Engineer: We start with the two chains, each numbered sequentially from its first residue. The target is a DUF4440 domain-containing protein from Chitinibacteraceae, possibly one domain of a longer protein. The binder is a nanobody.
Target sequence: MQTANLLDQLRTAEVRLHGTQIRQDHEQLCQLLHANFVEIGRTGLQFDRANIIEALKVETPYRVWSQDYELQVFSPELVLLRYKSAKLLDDDQLANCAVRSSIWKLEAENWQMIFHQGTAIEAFKKTQNYS
Starting nanobody sequence: QVQLQESGGGLVQAGGSLRLSCAASGNISSNDVMGWYRQAPGKEREFVAGINGVGKTAYADSVKGRFTISRDNAKNTVYLQMNSLKPEDTAVYYCAVMSLSEGLGGGGDIYWGQGTQVTVSS

The predicted pose of the binder on its target:
């Protein structure tokens, strides 16, 4: 698989996880998240897959902005995706800016996120290319 | 800023009941999610129950059918009715107010109470 094609595929999957429709859909979440999924959020709170699925059921909808996606391939079945994210406010400004790292693992022809970590950063300038 | 004041913890025998309360003050929206997390010694803090501004609820599997979350929007107060308590429910229970979920790239903010101890003896 070409690296540029895989980057686009996984960025699309990551962006789907930012959307309210997917975040409210248990079956889609189980398809995208590995059974052993663990996340450390930008404030330090840790979630496993079951925890995050339950918490998302009551989430208030919001918009996520993301940009500057980079892919590192460790093997044909294991990759690291990194990017910047933020809450997109109604005035088109960014809040709660973070850098994110996701480890994606290919299981039986399906890529699943097995690890995610966010780290708070200072505000960054939006580009026009993503989200 | 959000300030959270919890009450209602204590010691109870297995099979018993407790009701936790948390009053929120400060800059909160009726659309914010209110909820409860818990942390047992040596464990990570875990989600227990949440309720949004329109009354939709969610519960961890380990407490479904035994715990009920409710909310009084006029008082900005969330309650957790805990029935059929088990020793495994022993933990510090933290009230939380969340504007958005933090997970999976979320940009949310979480405000925490100081916690209230719940101890369930066998």
């Amino acid at each position: 698989m070409q690296t540029a094609n895989l980057l686009d595929q996984l960025r699309t999957a990551e962006v789907r996880l930012h959307g309210t429709q997917i975040r409210q859909d248990h079956e889609q979440l189980c398809q995208l998240l590995h059974a052993n999924f663990v996340e450390i959020g930008r404030t330090g709170l840790q979630f496993d897959r079951a925890n995050i699925i339950e918490a998302l059921k009551v989430e208030t909808p919001y918009r996520v902005w993301s940009q500057d996606y980079e892919l590192q391939v460790f093997s044909p079945e294991l990759v690291l995706l990194r990017y910047k994210s933020a809450k997109l406010l109604d005035d088109d400004q960014l809040a709660n800016c973070a850098v994110r790292s996701s480890i994606w693992k290919l299981e039986a022809e399906n890529w699943q996120m097995i690890f995610h970590q966010g780290t708070a950063i200072e505000a960054f300038k939006k580009t026009q290319n993503y989200s | 800023q959000v300030q959270l004041q919890e009450s209602g913890g204590g010691l109870v025998q297995a099979g018993g009941s407790l009701r936790l309360s948390c009053a929120a003050s400060g800059n909160i929206s009726s659309n914010d999610v209110m909820g409860w997390y818990r942390q047992a010694p040596g464990k990570e803090r875990e989600f227990v129950a949440g309720i949004n501004g329109v009354g939709k609820t969610a519960y961890a599997d380990s407490v479904k059918g035994r715990f009920t979350i409710s909310r009084d929007n006029a008082k900005n107060t969330v309650y957790l009715q805990m029935n059929s308590l088990k020793p495994e429910d022993t933990a510090v229970y933290y009230c939380a107010v969340m504007s958005l979920s933090e997970g999976l790239g979320g940009g949310g903010d979480i405000y925490w109470g100081q916690g209230t101890q719940v101890t369930v003896s066998s």
What does the binding site look like?

Analyst: The target offers a mixed surface. Greasy residues such as Leu33, Phe37, Leu45, Phe47, Ile52 and Val58 lie among charged ones, including Arg23, Glu39, Arg42, Glu54, Lys87 and Arg100. The nanobody's CDR3 makes most of the contacts. Its Leu104 reaches target Leu33, Phe37 and Ile52, its Asp109 forms a salt bridge with target Arg42, and several of its glycines hydrogen-bond through their backbone. CDR1, CDR2 and part of the framework cover the neighbouring surface. All the structures here are models, and every gain or loss in binding is a computed forecast, not a laboratory result.

Engineer: Take the CDR2 glycine at position 50 first. What does G50I do?

Analyst: It is predicted to be tolerated, with no real change in affinity, so the template stays as it is. Gly50 has only a slight contact with target Val58, whereas Ile50 rests against both Val58 and Glu54. The pose shifts as well: binder Phe47 loses its contact with target Ala55, and the backbone of binder Asn31 loses its hydrogen bond to Thr60. The new greasy contact is probably offset by losses like these.

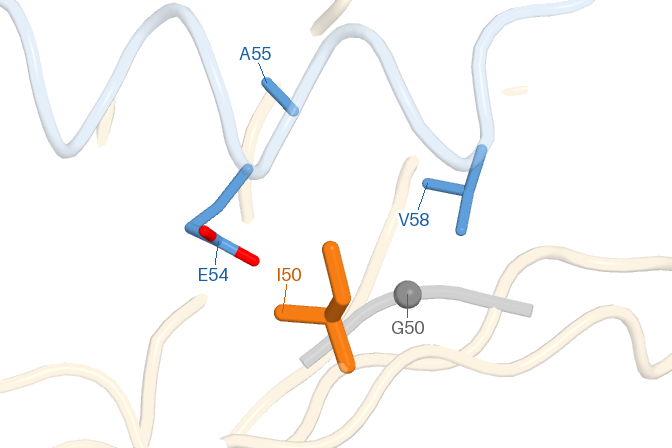
G50I on the nanobody, with the old side chain in gray, the new one in orange and target residues Glu54, Ala55 and Val58 in blue. Dashes in these pictures mark polar contacts in a single prediction; the description keeps to bonds found in a majority of the models.

Engineer: And a charged side chain at the same place, G50K?

Analyst: This variant underperforms the template in silico and is not carried forward. The model finds no dependable pose for it, so Lys50 has no contacts we can interpret. A likely reason is that a charged group is poorly suited to a spot beside nonpolar Val58 of the target, where isoleucine is at least accepted.

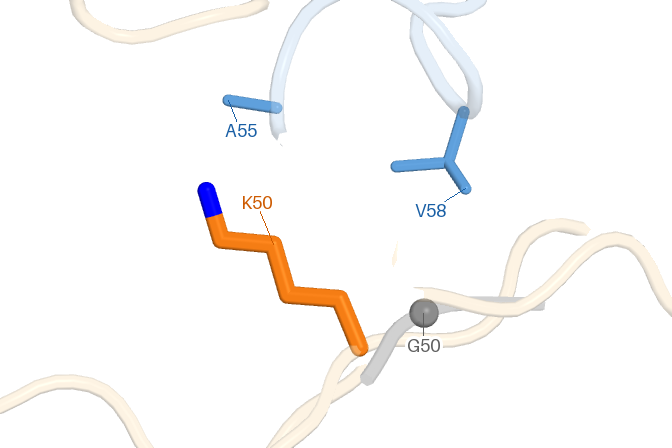
G50K on the nanobody, shown with target residues Ala55 and Val58.

Engineer: Moving to the glycine-rich stretch of CDR3, what about G106Q?

Analyst: Computed binding goes down, and the template is kept. Gly106 hydrogen-bonds through its backbone to target Arg100. With glutamine there, the modelled placement is too uncertain to say whether that bond survives. The added bulk may be hard to fit where the loop runs close to the target.

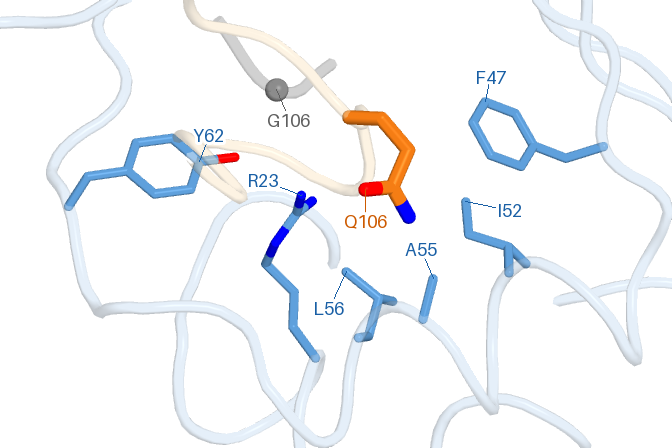
G106Q laid onto the earlier design's pose, with target residues Arg23, Phe47, Ile52, Ala55, Leu56 and Tyr62.

Engineer: Does its neighbour accept a methyl group, as in G107A?

Analyst: Yes, G107A is predicted to be tolerated, though it brings no gain and the template does not change. The backbone of Gly107 hydrogen-bonds to target Asn96. Ala107 keeps that bond, adds one to Tyr62 and touches Lys87. The side chain is small enough to fit, but the extra contacts earn no predicted benefit, and the model does not show why.

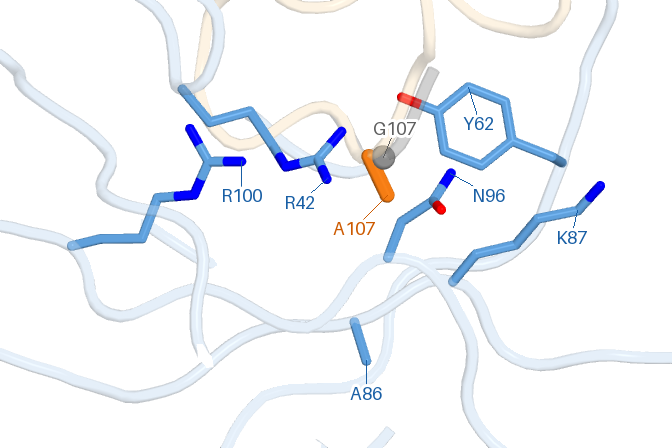
G107A on the nanobody, with target residues Arg42, Tyr62, Ala86, Lys87, Asn96 and Arg100.

Engineer: Leu104 sits deeper in CDR3. How does L104H fare?

Analyst: It is expected to reduce affinity, so leucine stays. Leu104 lies against target Leu33, Phe37 and Ile52, while its backbone hydrogen-bonds to Arg23 and Glu39. No trustworthy pose emerges for His104. Histidine is more polar than leucine, which probably makes it a poor match for that greasy pocket.

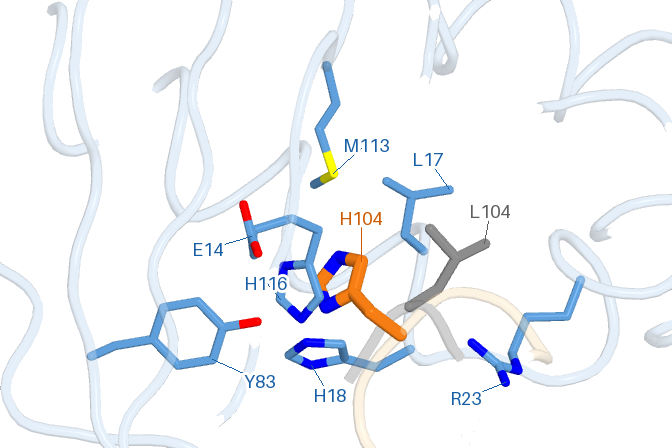
L104H on the nanobody, with target residues Glu14, Leu17, His18, Arg23, Tyr83, Met113 and His116.

Engineer: Back at position 107, what if the glycine becomes a proline, G107P?

Analyst: Predicted binding is essentially level with the template, which is retained. Pro107 keeps the backbone hydrogen bond to target Asn96 and gains another to Arg42. Its ring also touches Tyr62, Ala86 and Lys87. Proline stiffens a backbone, but here it costs none of the contacts Gly107 makes, which may be why it is accepted.

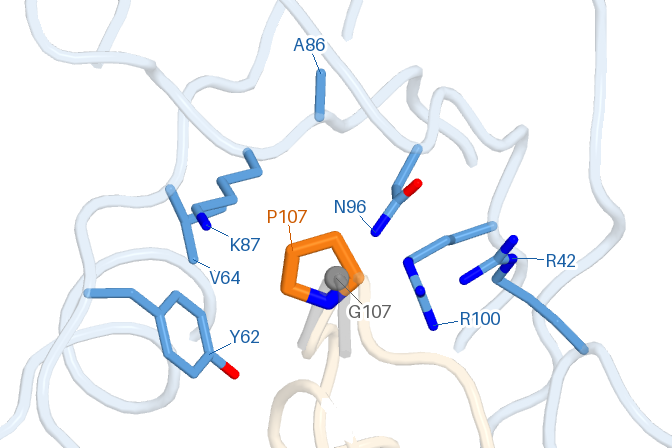
G107P on the nanobody, with target residues Arg42, Tyr62, Val64, Ala86, Lys87, Asn96 and Arg100.

Engineer: Gly105 is also in that loop. What does G105L do?

Analyst: The change is predicted to be damaging, and the template stands. Gly105 is surrounded by target residues, with His18, Glu39, Val64, Tyr83, Ser85, Arg100 and His116 all close but only lightly touched. The model cannot place the leucine variant convincingly. In such a crowded spot, a large side chain probably has nowhere to go.

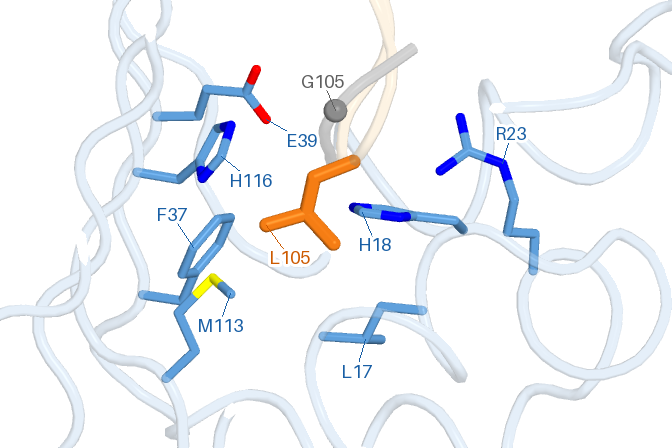
G105L on the nanobody, with target residues Leu17, His18, Arg23, Phe37, Glu39, Met113 and His116.

Engineer: Asp109 carries a charge near the end of CDR3. What happens with D109L?

Analyst: This one is predicted to diminish binding, so the aspartate is kept. Asp109 forms a salt bridge with target Arg42, and leucine has no charge with which to replace it. That loss is the likely cause, although the variant's own pose is too uncertain to confirm it.

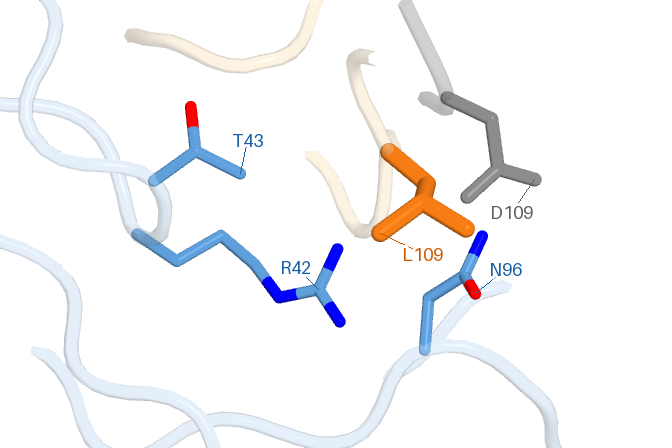
D109L on the nanobody, with target residues Arg42, Thr43 and Asn96.

Engineer: In CDR2, how does N52F compare?

Analyst: It outperforms the template in silico and becomes the new template. Asn52 touches target Val58, while Phe52 sits against Leu45, Phe47 and Asn51. The whole pose shifts with it: binder Val33 moves from Val58 to Leu45, and binder Tyr37 gains a hydrogen bond to Thr43. Binder Asn31 loses its backbone bond to Thr60, and binder Glu44 its contact with Gln46. The gain plausibly comes from placing an aromatic ring against a greasy patch that includes another aromatic, target Phe47.

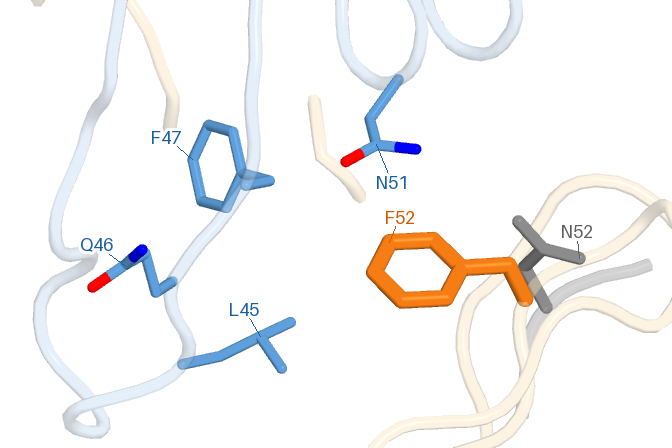
N52F, with the old binder laid onto the new pose and target residues Leu45, Gln46, Phe47 and Asn51.

Engineer: With Phe52 in place and the pose moved, does G107P behave as before?

Analyst: No, now it is expected to reduce affinity, and the Phe52 template is kept. In this pose the backbone of Gly107 hydrogen-bonds to both Tyr62 and Asn96 of the target. Pro107 keeps only the Asn96 bond, though it touches Tyr62, Val64, Ala86 and Lys87. Losing the Tyr62 bond may explain the drop, since the proline accepted earlier had no such bond to lose.

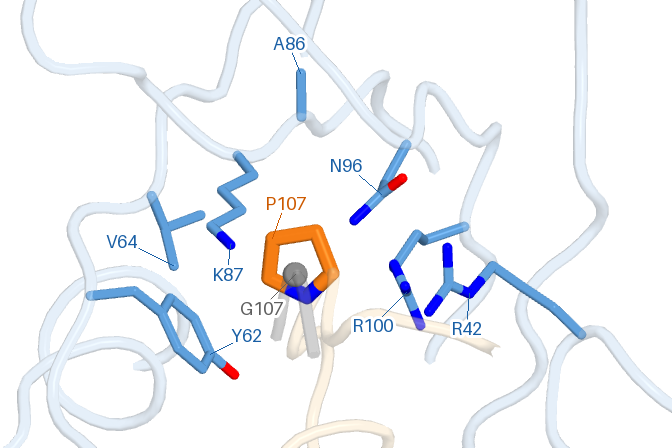
G107P in the Phe52 template, with target residues Arg42, Tyr62, Val64, Ala86, Lys87, Asn96 and Arg100.

Engineer: What about a methyl group two places before Gly105, G103A?

Analyst: It is predicted to boost binding, and the template now carries Ala103 alongside Phe52. The backbone hydrogen bond to target Arg23 is kept, and the new methyl group rests against Phe47 and Ile52. Nearby, binder Glu102 gains a salt bridge with Arg100 and binder Leu104 reaches Leu17, while Gly108 loses a backbone bond to Tyr62. A small nonpolar group beside two nonpolar target residues is a reasonable explanation for the gain.

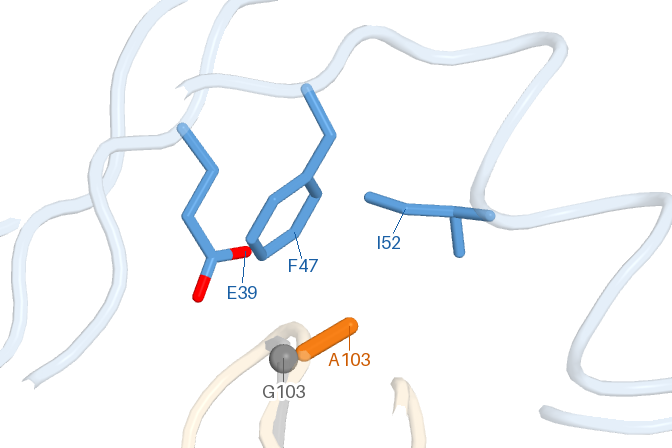
G103A in the Phe52 template, with target residues Glu39, Phe47 and Ile52.

Engineer: Leu100 is already greasy. Is there anything in L100M?

Analyst: There is: computed binding goes up, and Met100 joins the template. Leu100 lies against target Phe47 and Ala55, and Met100 keeps both while adding Ile52. Some contacts are given up elsewhere, with binder Ser101 leaving Glu59 and Gly108 losing a backbone bond to Asn96. Methionine's longer, flexible nonpolar chain probably covers more of this surface.

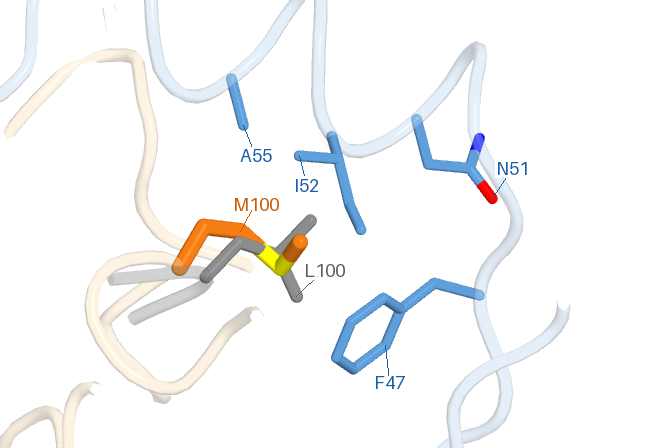
L100M in the template carrying Phe52 and Ala103, with target residues Phe47, Asn51, Ile52 and Ala55.

Engineer: Does G107P look any different against this template?

Analyst: It is again predicted to be damaging, so Gly107 remains. Pro107 touches Val64, Ala86, Lys87 and Asn96 of the target and keeps its backbone bond to Asn96, but the one to Tyr62 is gone. As in the previous template, added surface contact does not seem to make up for that lost bond.

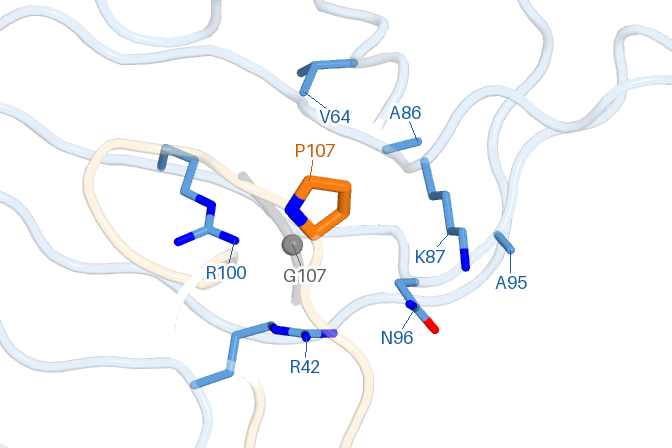
G107P in the Met100 template, with target residues Arg42, Val64, Ala86, Lys87, Ala95, Asn96 and Arg100.

Engineer: And G105L, now that the pose has changed?

Analyst: It falls far below the template in predicted affinity, and glycine is kept. The backbone of Gly105 now hydrogen-bonds to target His116. With leucine, the model again gives no pose worth reading. The size of the side chain remains the likeliest problem.

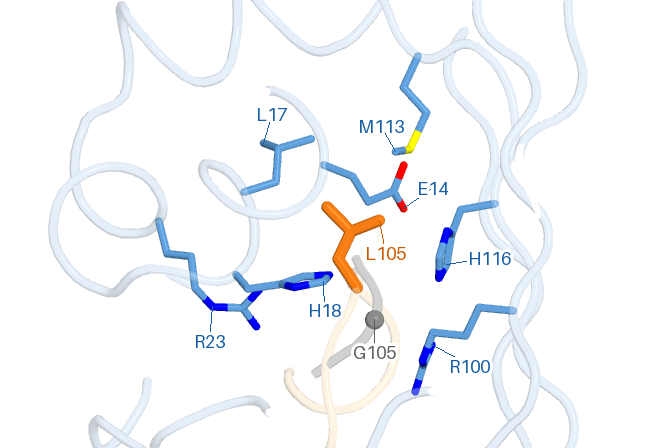
G105L in the Met100 template, with target residues Glu14, Leu17, His18, Arg23, Arg100, Met113 and His116.

Engineer: Met98 is at the start of CDR3. Would a branched side chain do there, M98I?

Analyst: M98I is predicted to be neutral, and the template keeps its methionine. Both Met98 and Ile98 rest against target Thr43 and Leu45. The two side chains are similarly nonpolar and make the same contacts, which fits the lack of change.

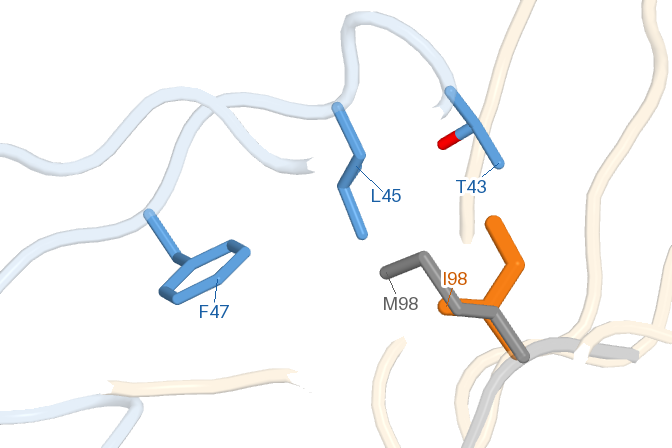
M98I in the Met100 template, with target residues Thr43, Leu45 and Phe47.

Engineer: In CDR1, does trimming the asparagine matter, N31S?

Analyst: Hardly; computed affinity stays about where it is, and Asn31 is retained. Either residue sits against target Ala55. Both are small and polar, so a similar result is unsurprising.

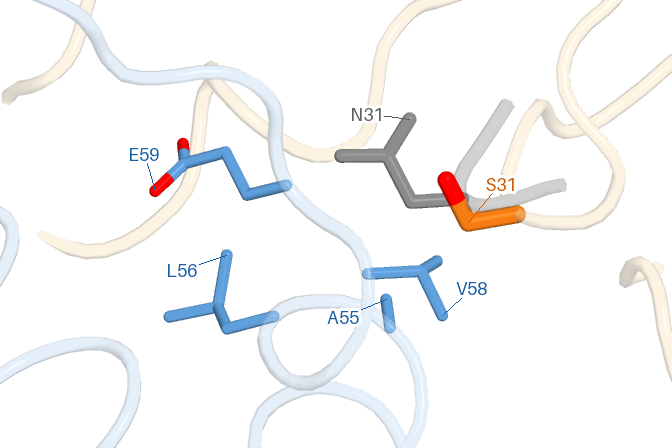
N31S in the Met100 template, with target residues Ala55, Leu56, Val58 and Glu59.

Engineer: If leucine is a poor fit at 105, what about an acidic residue, G105E?

Analyst: Predicted binding drops sharply, and the template is unchanged. Glu105 ends up near target Glu39, and the backbone bond to His116 disappears. Contacts are also lost further away: binder Asn31 leaves Ala55, Tyr37 loses its bond to the backbone of Thr43, and Ser101 loses its backbone bond to Arg23. Two negative charges close together probably repel each other, on top of the bulk that this position already seems to refuse.

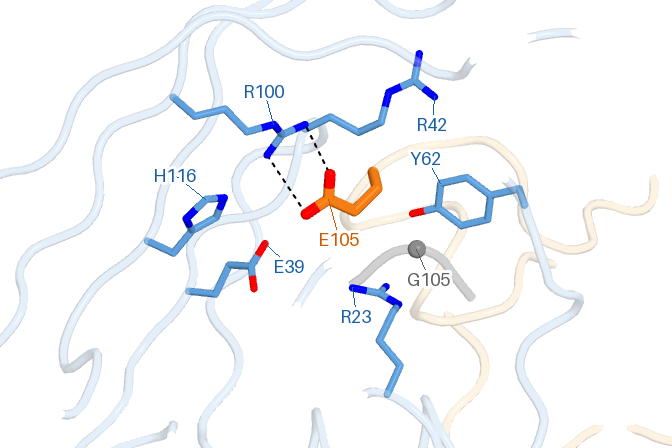
G105E, with the old binder laid onto the new pose and target residues Arg23, Glu39, Arg42, Tyr62, Arg100 and His116.

Engineer: Which design stands best at the end, and what does this target want from a binder?

Analyst: The best is the starting nanobody with N52F + G103A + L100M, and it is expected to bind far better than the start.
Final nanobody sequence: QVQLQESGGGLVQAGGSLRLSCAASGNISSNDVMGWYRQAPGKEREFVAGIFGVGKTAYADSVKGRFTISRDNAKNTVYLQMNSLKPEDTAVYYCAVMSMSEALGGGGDIYWGQGTQVTVSS

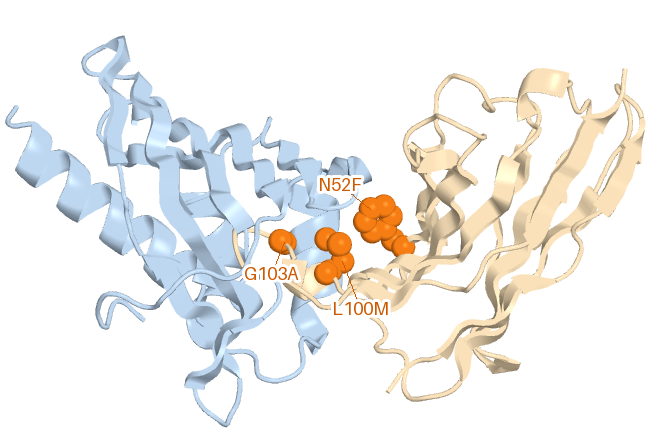
The whole final complex, with the target in pale blue, the nanobody in pale orange and the side chains that differ from the start as orange spheres.

The predictions favor nonpolar side chains against the target's greasy patch. An aromatic at 52 meets Leu45 and Phe47, a long flexible chain at 100 covers Phe47, Ile52 and Ala55, and a methyl group at 103 fits between Phe47 and Ile52. Leucine at 104 suits the pocket lined by Leu17, Leu33, Phe37 and Ile52, and histidine is disfavored there. At 98, methionine and isoleucine serve equally well.

The glycines need more care. Position 105 should stay glycine, as both leucine and glutamate are predicted to do harm. Glutamine is disfavored at 106. At 107, alanine and proline are tolerated in the starting pose, but proline costs predicted affinity once Phe52 is present; alanine has not been tried there since.

Charge matters too. An acid at 109 is favored, pairing with Arg42 at the start and with Lys87 in the final model. Glu102 appears well matched to Arg42 and Arg100, though no variant tests it. Avoid lysine at 50, where isoleucine is merely neutral, and avoid a negative charge facing Glu39 from position 105. Position 31 looks permissive, with asparagine and serine predicted to be equivalent.